Engineer: The target is a helix-turn-helix type 11 domain-containing protein from Bacteroidales bacterium Barb6. The site spans a helical face and neighbouring strands and loops, and the binder is an antibody Fv.

Target sequence: MKLLEKLERMHRIHKLIKLEATGTPEEFAERLNLKRRQVYNILNELRDIGADIQYNTVSRTYYYKNDFDMEIRIGKYSR

Starting design: VH: QVQLKQSDAELVKPGASVKISCKASGYNFTKGEMHWVKQKPEQGLDWIGYIQPQLGWKKYNEKFKDKVTLTADKSSSTASMHLNSLTSEDSAVYFCKRSYRNLIYWGQGTTLTVSS VL: DILMTQSHKFMSTSVGDRVSITCKASQDISNDFAWYQQKPGRSPKVLIYSTSNRYTGVPDRFTGSGSGTDFTLTISNVQSEDLTDYFCQQTYSSTVTFGVGTKLELK

Predicted starting complex, target first:
């Protein structure tokens, strides 16, 4: 898988966690068209860069326990 | 304070359509899911589905997928449930529900009566 | 869908007694389980979340227990206001399901 595709996938997962809109682990993987292991690996990659990701059974979502955010900018710097 | 205020009771004729609304306040409406639950007497609680207000993602209980359409309007912080082709089986109390972490919030319920 | 079974639709008790209401899931649902109380004309009120955690403001006479597929709500020292309906719920699967309810009534 190409680098941009991995970054886009990671960013999509990040936005869903930020929105608290992942659903259950099974639902999350299904909506992303990924296997459970692939989702788990990406969650760990986010953890490796500082995210504290937890799952809540009442609200049925992964969420950031810390104030984690990420921003990816790609393009020519024009100043 | 988080509040979910539902629209008033409705009395409608068979074959009509109805919209039940749930206005949210006290939190960021775009976060999390808004769930809907049907309750008939002695049948308990029936989960209808949810909508995610930012993404428009929906999940329906299979038995309601042809009856119900869920929508959300971010500008008014209002989730709505549209029921079509009403019959007496649709007469019930309908609730919206939201959870945040371990906190659970229910709307006050909207009574729908389908009568000729 | 995961079927949540409450085997007793009605249970009789007396004020001051201890009563246990049961709920069985059709598969292992981990801890993704809650008990609700509902009085006539009111919205459901959560009593227990994540199998055994008492929700804020719920009296300690309400206790949740269980594991795997078998879950129990125990009410010690039953009060008159406890004579109402109780529902179990799972949130493990993508489709949420409830038990049909148990009405606790005066013997």
């Amino acid at each position: 898988m190409k680098l941009l595709e991995k970054l886009e996938r990671m960013h999509r997962i990040h936005k869903l966690i930020k929105l608290e809109a992942t659903g259950t682990p099974e639902e999350f993987a299904e909506r992303l068209n990924l296997k459970r292991r692939q989702v788990y690996n990406i969650l760990n990659e986010l953890r490796d860069i500082g995210a504290d990701i937890q799952y809540n059974t009442v609200s049925r979502t992964y969420y950031y326990k810390n104030d984690f955010d990420m921003e990816i900018r790609i393009g020519k710097y024009s100043r | 304070q988080v509040q979910l205020k539902q629209s008033d009771a409705e009395l409608v004729k068979p074959g009509a359509s109805v919209k039940i609304s749930c206005k949210a306040s006290g939190y960021n409406f775009t976060k999390g899911e808004m769930h809907w639950v049907k309750q008939k007497p002695e049948q308990g609680l029936d989960w209808i589905g949810y909508i995610q207000p930012q993404l428009g993602w929906k999940k329906y209980n299979e038995k309601f997928k042809d009856k119900v359409t869920l929508t959300a309007d971010k500008s008014s912080s209002t989730a709505s449930m549209h029921l079509n082709s009403l019959t007496s089986e649709d007469s019930a109390v309908y609730f919206c529900k939201r959870s945040y972490r371990n906190l659970i919030y229910w709307g006050q319920g909207t009574t729908l009566t389908v009568s000729s | 869908d995961i079927l949540m079974t409450q085997s007793h639709k009605f249970m009789s008790t007396s004020v001051g007694d201890r009563v246990s209401i049961t709920c069985k899931a059709s598969q292992d649902i981990s801890n993704d389980f809650a008990w609700y109380q509902q009085k006539p004309g009111r919205s459901p009120k959560v009593l227990i979340y994540s199998t055994s955690n008492r929700y804020t403001g719920v009296p300690d006479r309400f206790t949740g227990s269980g594991s795997g597929t078998d879950f129990t709500l125990t009410i010690s020292n039953v009060q008159s206001e406890d004579l109402t309906d109780y529902f179990c719920q799972q949130t493990y699967s993508s489709t949420v399901t409830f038990g049909v309810g148990t009405k606790l009534e005066l013997k």

Analyst: None of these antibodies has been made or tested, so structures and outcomes alike are predictions. Binder residues are labelled HC or LC, for heavy or light chain, and numbered sequentially along each chain; unlabelled residues are the target's.

Engineer: What do HC Y50F in CDR-H2 and HC S99F in CDR-H3 do?

Analyst: The pair ranks worse, so the start remains the running best. HC Tyr50 hydrogen-bonds to Glu27 and Arg31 on a target helix; without its hydroxyl, the ring only grazes Arg31. HC Phe99 lies against Val58 and Ser59, as serine does. The lost hydrogen bonds seem the likelier cost.

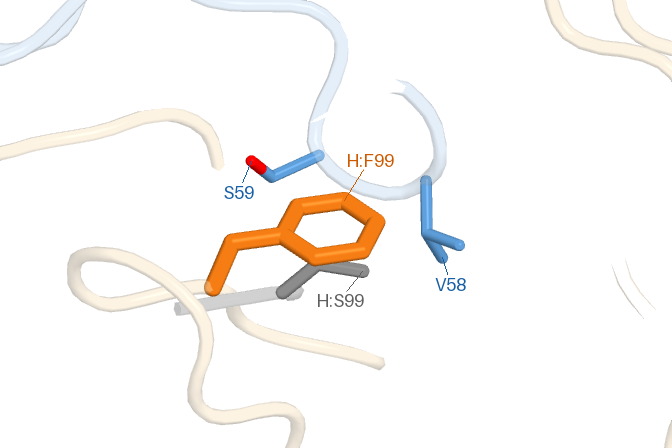
HC S99F beside Val58 and Ser59, with the old side chain gray, the new one orange and target residues blue. Here and below, any dashes link polar atoms that lie close in one sampled model; the text counts only contacts that most of the models share.

Engineer: What about HC W57F in CDR-H2, with LC T95V in CDR-L3?

Analyst: This is expected to be a stronger binder and becomes the running best. The smaller ring still rests on Leu16 and Arg31, while LC position 95 has no lasting contact either way. HC Gly32 gains a backbone hydrogen bond with Glu20, and HC Glu33 a salt bridge with Arg31, perhaps because the loops settle differently.

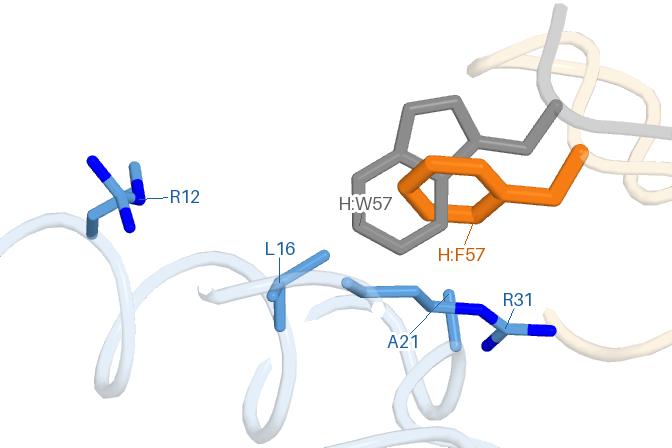
HC W57F among Arg12, Leu16, Ala21 and Arg31.

Engineer: And HC S99A with LC S94G in CDR-L3?

Analyst: Together they are expected to help, and both carry forward. HC Ala99 keeps the contact with Val58 and Ser59, which evidently needs no hydroxyl. LC Gly94 retains the backbone hydrogen bond to Arg60 but stops touching Glu27, which now forms a salt bridge with HC Lys59. Removing the serine side chain may make room for that pairing.

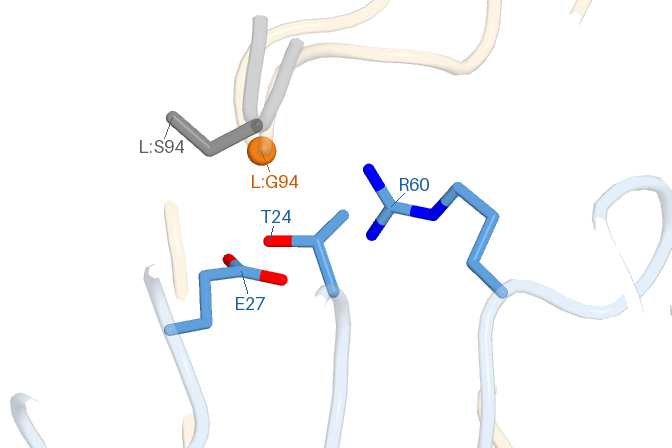
LC S94G near Thr24, Glu27 and Arg60.

Engineer: How do HC R101Q and HC I104M, both in CDR-H3, fare?

Analyst: The design is less likely to bind, by the model, and is dropped. HC Arg101 forms a salt bridge with Glu20 and leans on Tyr63; neutral glutamine offers just a backbone hydrogen bond to Asn56. Methionine only brushes Val58, where isoleucine sits snugly. HC Lys31 picks up a salt bridge to Glu20, but HC Gly32 loses its bond to Leu19, and HC Tyr100 leaves Glu20.

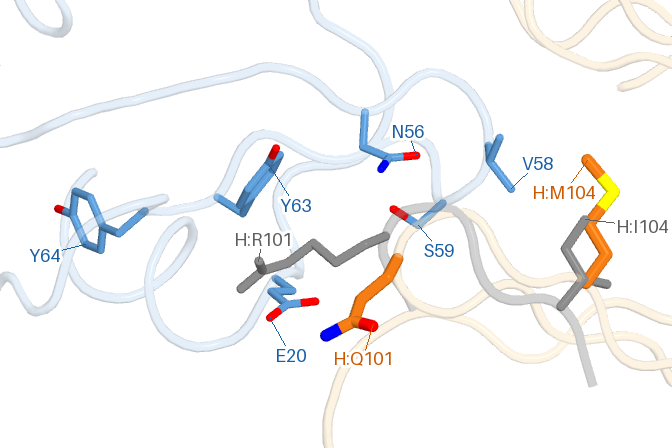
HC R101Q and HC I104M with Glu20, Asn56, Val58 and Tyr63.

Engineer: What of HC L55F in CDR-H2 and LC D32H in CDR-L1?

Analyst: That trial ranks better and gives the new running best. HC Leu55 touches only Leu19, whereas phenylalanine also reaches Lys15, Leu16 and Ala21. LC His32 meets Thr57 as aspartate does, and HC Lys31 settles against Glu20. Covering more nonpolar surface plausibly explains the gain, though the histidine may contribute.

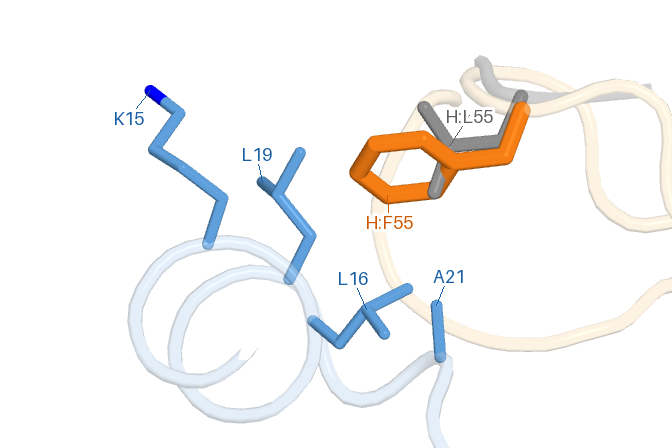
HC L55F with Lys15, Leu16, Leu19 and Ala21.

Engineer: Suppose HC Y100H, in CDR-H3, comes with LC G94S?

Analyst: It ranks about the same, and the running best stands. Histidine hydrogen-bonds to Glu20, where tyrosine simply rests against it. The restored serine touches Glu27 again, and the HC Lys59 salt bridge disappears. These changes may cancel, or each may matter little.

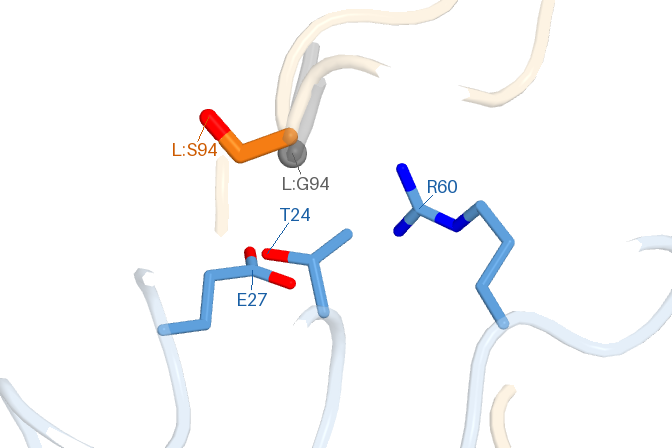
LC G94S near Thr24, Glu27 and Arg60.

Engineer: What happens with HC Y50W and HC R101Y?

Analyst: A far weaker binder is expected, so neither stays. Tryptophan touches Arg31 but loses the hydrogen bonds to it and Glu27. HC Tyr101 still reaches Glu20 and Tyr63, with a hydrogen bond replacing the salt bridge. HC Lys31 and HC Tyr100 leave Glu20, and LC Gly94 releases Arg60, suggesting that the bulky rings disturb the wider fit.

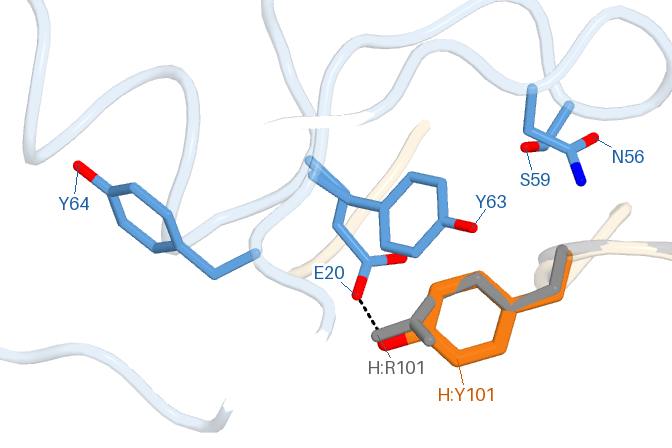
HC R101Y beside Glu20, Ser59 and Tyr63.

Engineer: And HC F55L with HC F57N?

Analyst: They are expected to hurt and are set aside. Leucine retreats to Leu19 alone, and the short, polar asparagine scarcely reaches Leu16 and Arg31. HC Lys31 also comes off Leu19 and Glu20. Losing both rings probably leaves the helical face poorly covered.

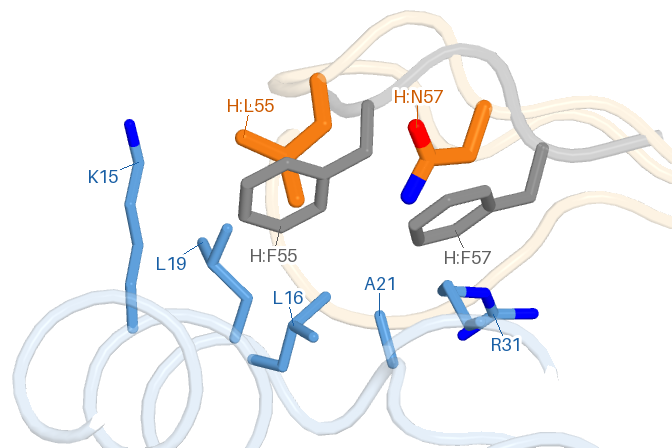
HC F55L and HC F57N with Lys15, Leu16, Leu19, Ala21 and Arg31.

Engineer: How does HC R101Y do alongside LC H32S?

Analyst: It ranks worse than the running best, which holds. LC Ser32 keeps touching Thr57. HC Tyr101 hydrogen-bonds to Glu20, meets Tyr63 and adds a backbone bond with Ser59. Yet the salt bridge is gone, and HC Lys31 and HC Tyr100 again leave Glu20, so a neutral donor seems a poor substitute for arginine.

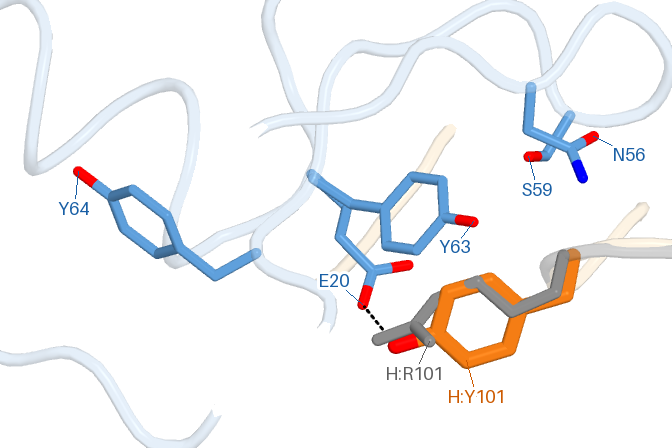
HC R101Y among Glu20, Asn56, Ser59 and Tyr63.

Engineer: What about HC F55W with LC H32V?

Analyst: By the model, binding is less likely, and neither edit is kept. Tryptophan covers the same residues as phenylalanine, and valine still meets Thr57. HC Lys31 loses touch with Glu20, but otherwise the contacts do little to explain the result.

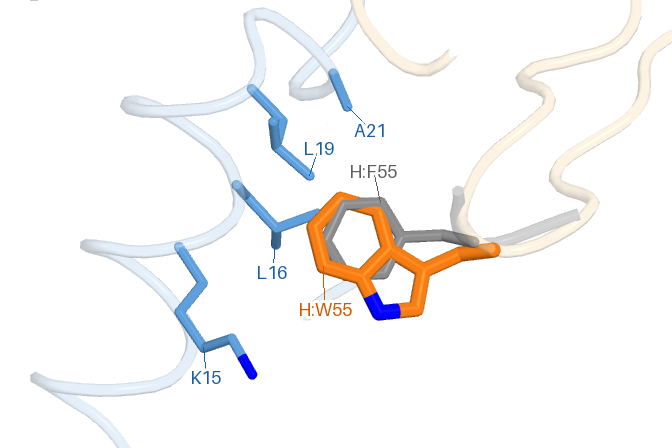
HC F55W beside Lys15, Leu16, Leu19 and Ala21.

Engineer: And HC Q54F in CDR-H2 with HC N102R in CDR-H3?

Analyst: This pair is expected to hurt and is dropped. Phenylalanine adds Lys15 to glutamine's contact with Leu19. HC Asn102 hydrogen-bonds to Asn56, while the longer arginine bonds to Tyr63 instead. HC Arg101 comes off Tyr63, possibly crowded by its new neighbour, and HC Lys31 no longer rests on Glu20.

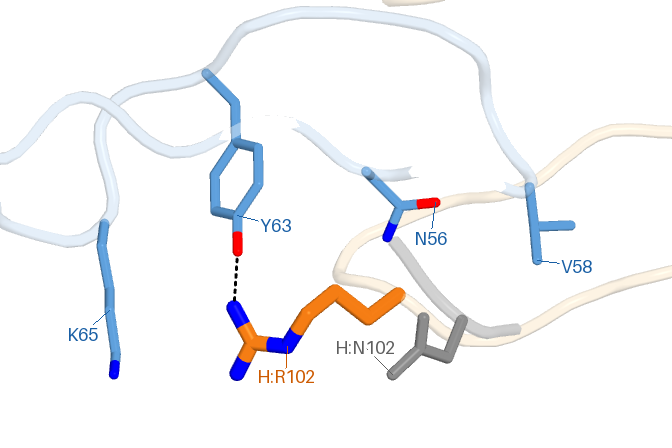
HC N102R near Asn56, Val58, Tyr63 and Lys65.

Engineer: What comes of HC R101I with LC S93P in CDR-L3?

Analyst: The trial ranks far worse, leaving the running best unchanged. Isoleucine keeps Tyr63 but has no charge for Glu20. Proline, which lacks a backbone NH, touches Thr24 and loses serine's backbone hydrogen bond to Arg60. LC Tyr92 gains such a bond, but HC Glu33 loses its salt bridge with Arg60. Both lost charge pairs may contribute.

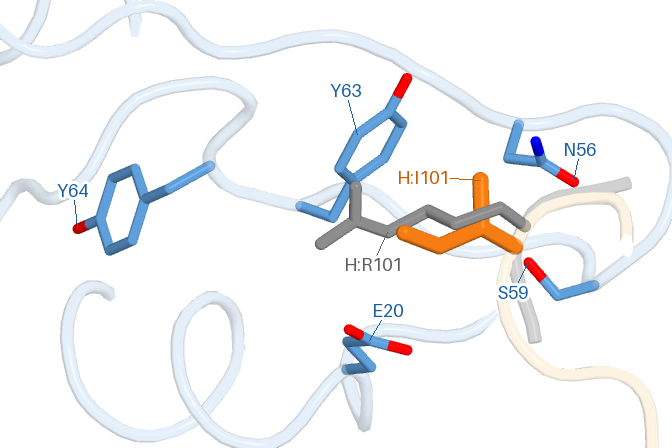
HC R101I beside Glu20, Ser59 and Tyr63.

Engineer: How about HC F55W with LC T91I in CDR-L3?

Analyst: A weaker binder is expected, so both are discarded. Tryptophan again covers the same patch while HC Lys31 slips off Glu20. LC Thr91 hydrogen-bonds to the Thr57 backbone; isoleucine, lacking a hydroxyl, only lies against Val58 and Arg60. Either edit could be responsible.

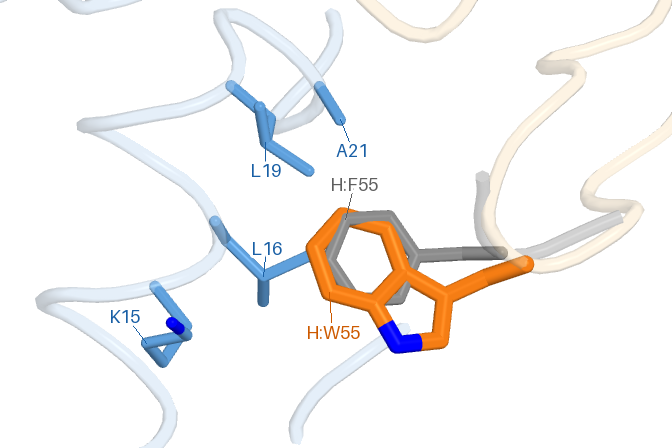
HC F55W among Lys15, Leu16, Leu19 and Ala21.

Engineer: What do HC G32S in CDR-H1 and LC G94N do?

Analyst: They make binding far less likely, by the model, and are not kept. HC Gly32 bonds backbone to backbone with Leu19, whereas serine holds no stable contact, perhaps for lack of room. LC Asn94 keeps the Arg60 bond, adds hydrogen bonds to Thr24 and Glu26, and touches Glu27. However, HC Lys59 loses its salt bridge there, and HC Lys31 leaves Leu19 and Glu20.

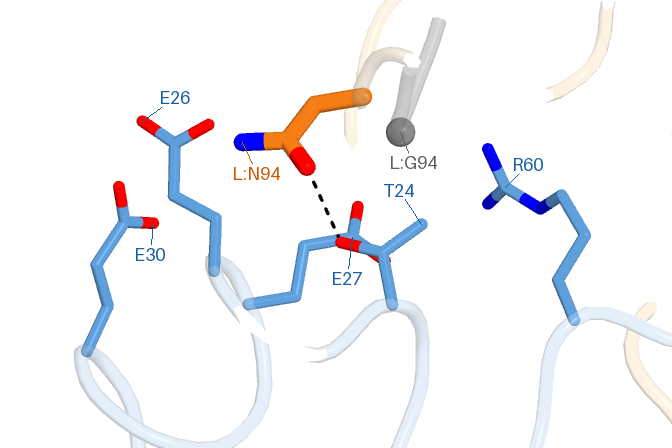
LC G94N near Thr24, Glu26, Glu27 and Arg60.

Engineer: And HC Y50R with HC F57N?

Analyst: That ranks far worse and is dropped. HC Arg50 forms a salt bridge with Glu27, but HC Lys59 loses its own, and the new positive charge sits near Arg60, probably repelling it. HC Asn57 hydrogen-bonds to Arg31 but gives up the ring's nonpolar contact with Leu16.

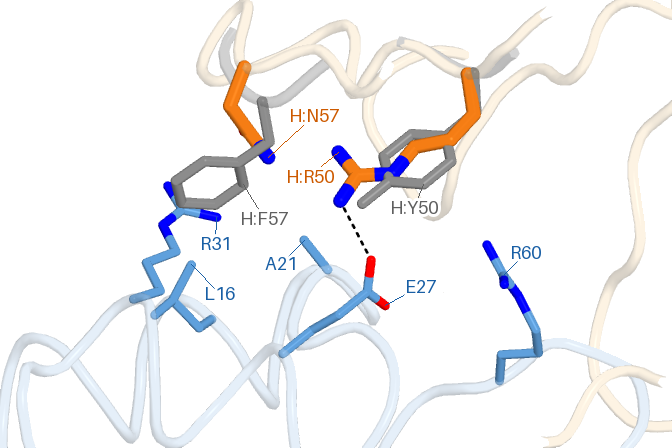
HC Y50R and HC F57N with Leu16, Glu27, Arg31 and Arg60.

Engineer: Which design is best overall?

Analyst: The one carrying HC L55F, HC W57F, HC S99A, LC D32H, LC S94G and LC T95V. It ranks far better than the start, and its interface is predicted with confidence.

Final design: VH: QVQLKQSDAELVKPGASVKISCKASGYNFTKGEMHWVKQKPEQGLDWIGYIQPQFGFKKYNEKFKDKVTLTADKSSSTASMHLNSLTSEDSAVYFCKRAYRNLIYWGQGTTLTVSS VL: DILMTQSHKFMSTSVGDRVSITCKASQDISNHFAWYQQKPGRSPKVLIYSTSNRYTGVPDRFTGSGSGTDFTLTISNVQSEDLTDYFCQQTYSGVVTFGVGTKLELK

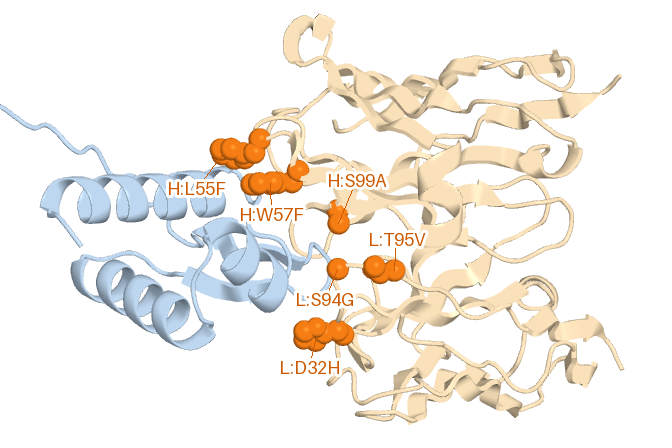
The final complex, with the target pale blue, the binder pale orange and side chains that differ from the start as orange spheres.

Engineer: So what does this target want from a binder?

Analyst: The edits come in pairs, so single-position preferences are inferences. The predictions favor phenylalanines at HC 55 and HC 57 over the nonpolar patch around Leu16 and Leu19. For the charged residues, they favor HC Tyr50 hydrogen-bonding to Glu27 and Arg31, and HC Arg101 pairing with Glu20. Glycine suits HC 32 and LC 94, where the backbone makes the bonds, although serine appears tolerable at LC 94. Along Asn56 to Arg60, they favor small HC Ala99, nonpolar HC Ile104, and short hydrogen-bonding side chains in HC Asn102 and LC Thr91.

They argue against replacing HC Tyr50 or HC Arg101, and against tryptophan at HC 55, asparagine at HC 57, proline at LC 93 and added positive charge beside Arg60. New contacts that displace existing salt bridges or backbone bonds are generally predicted to be a poor trade.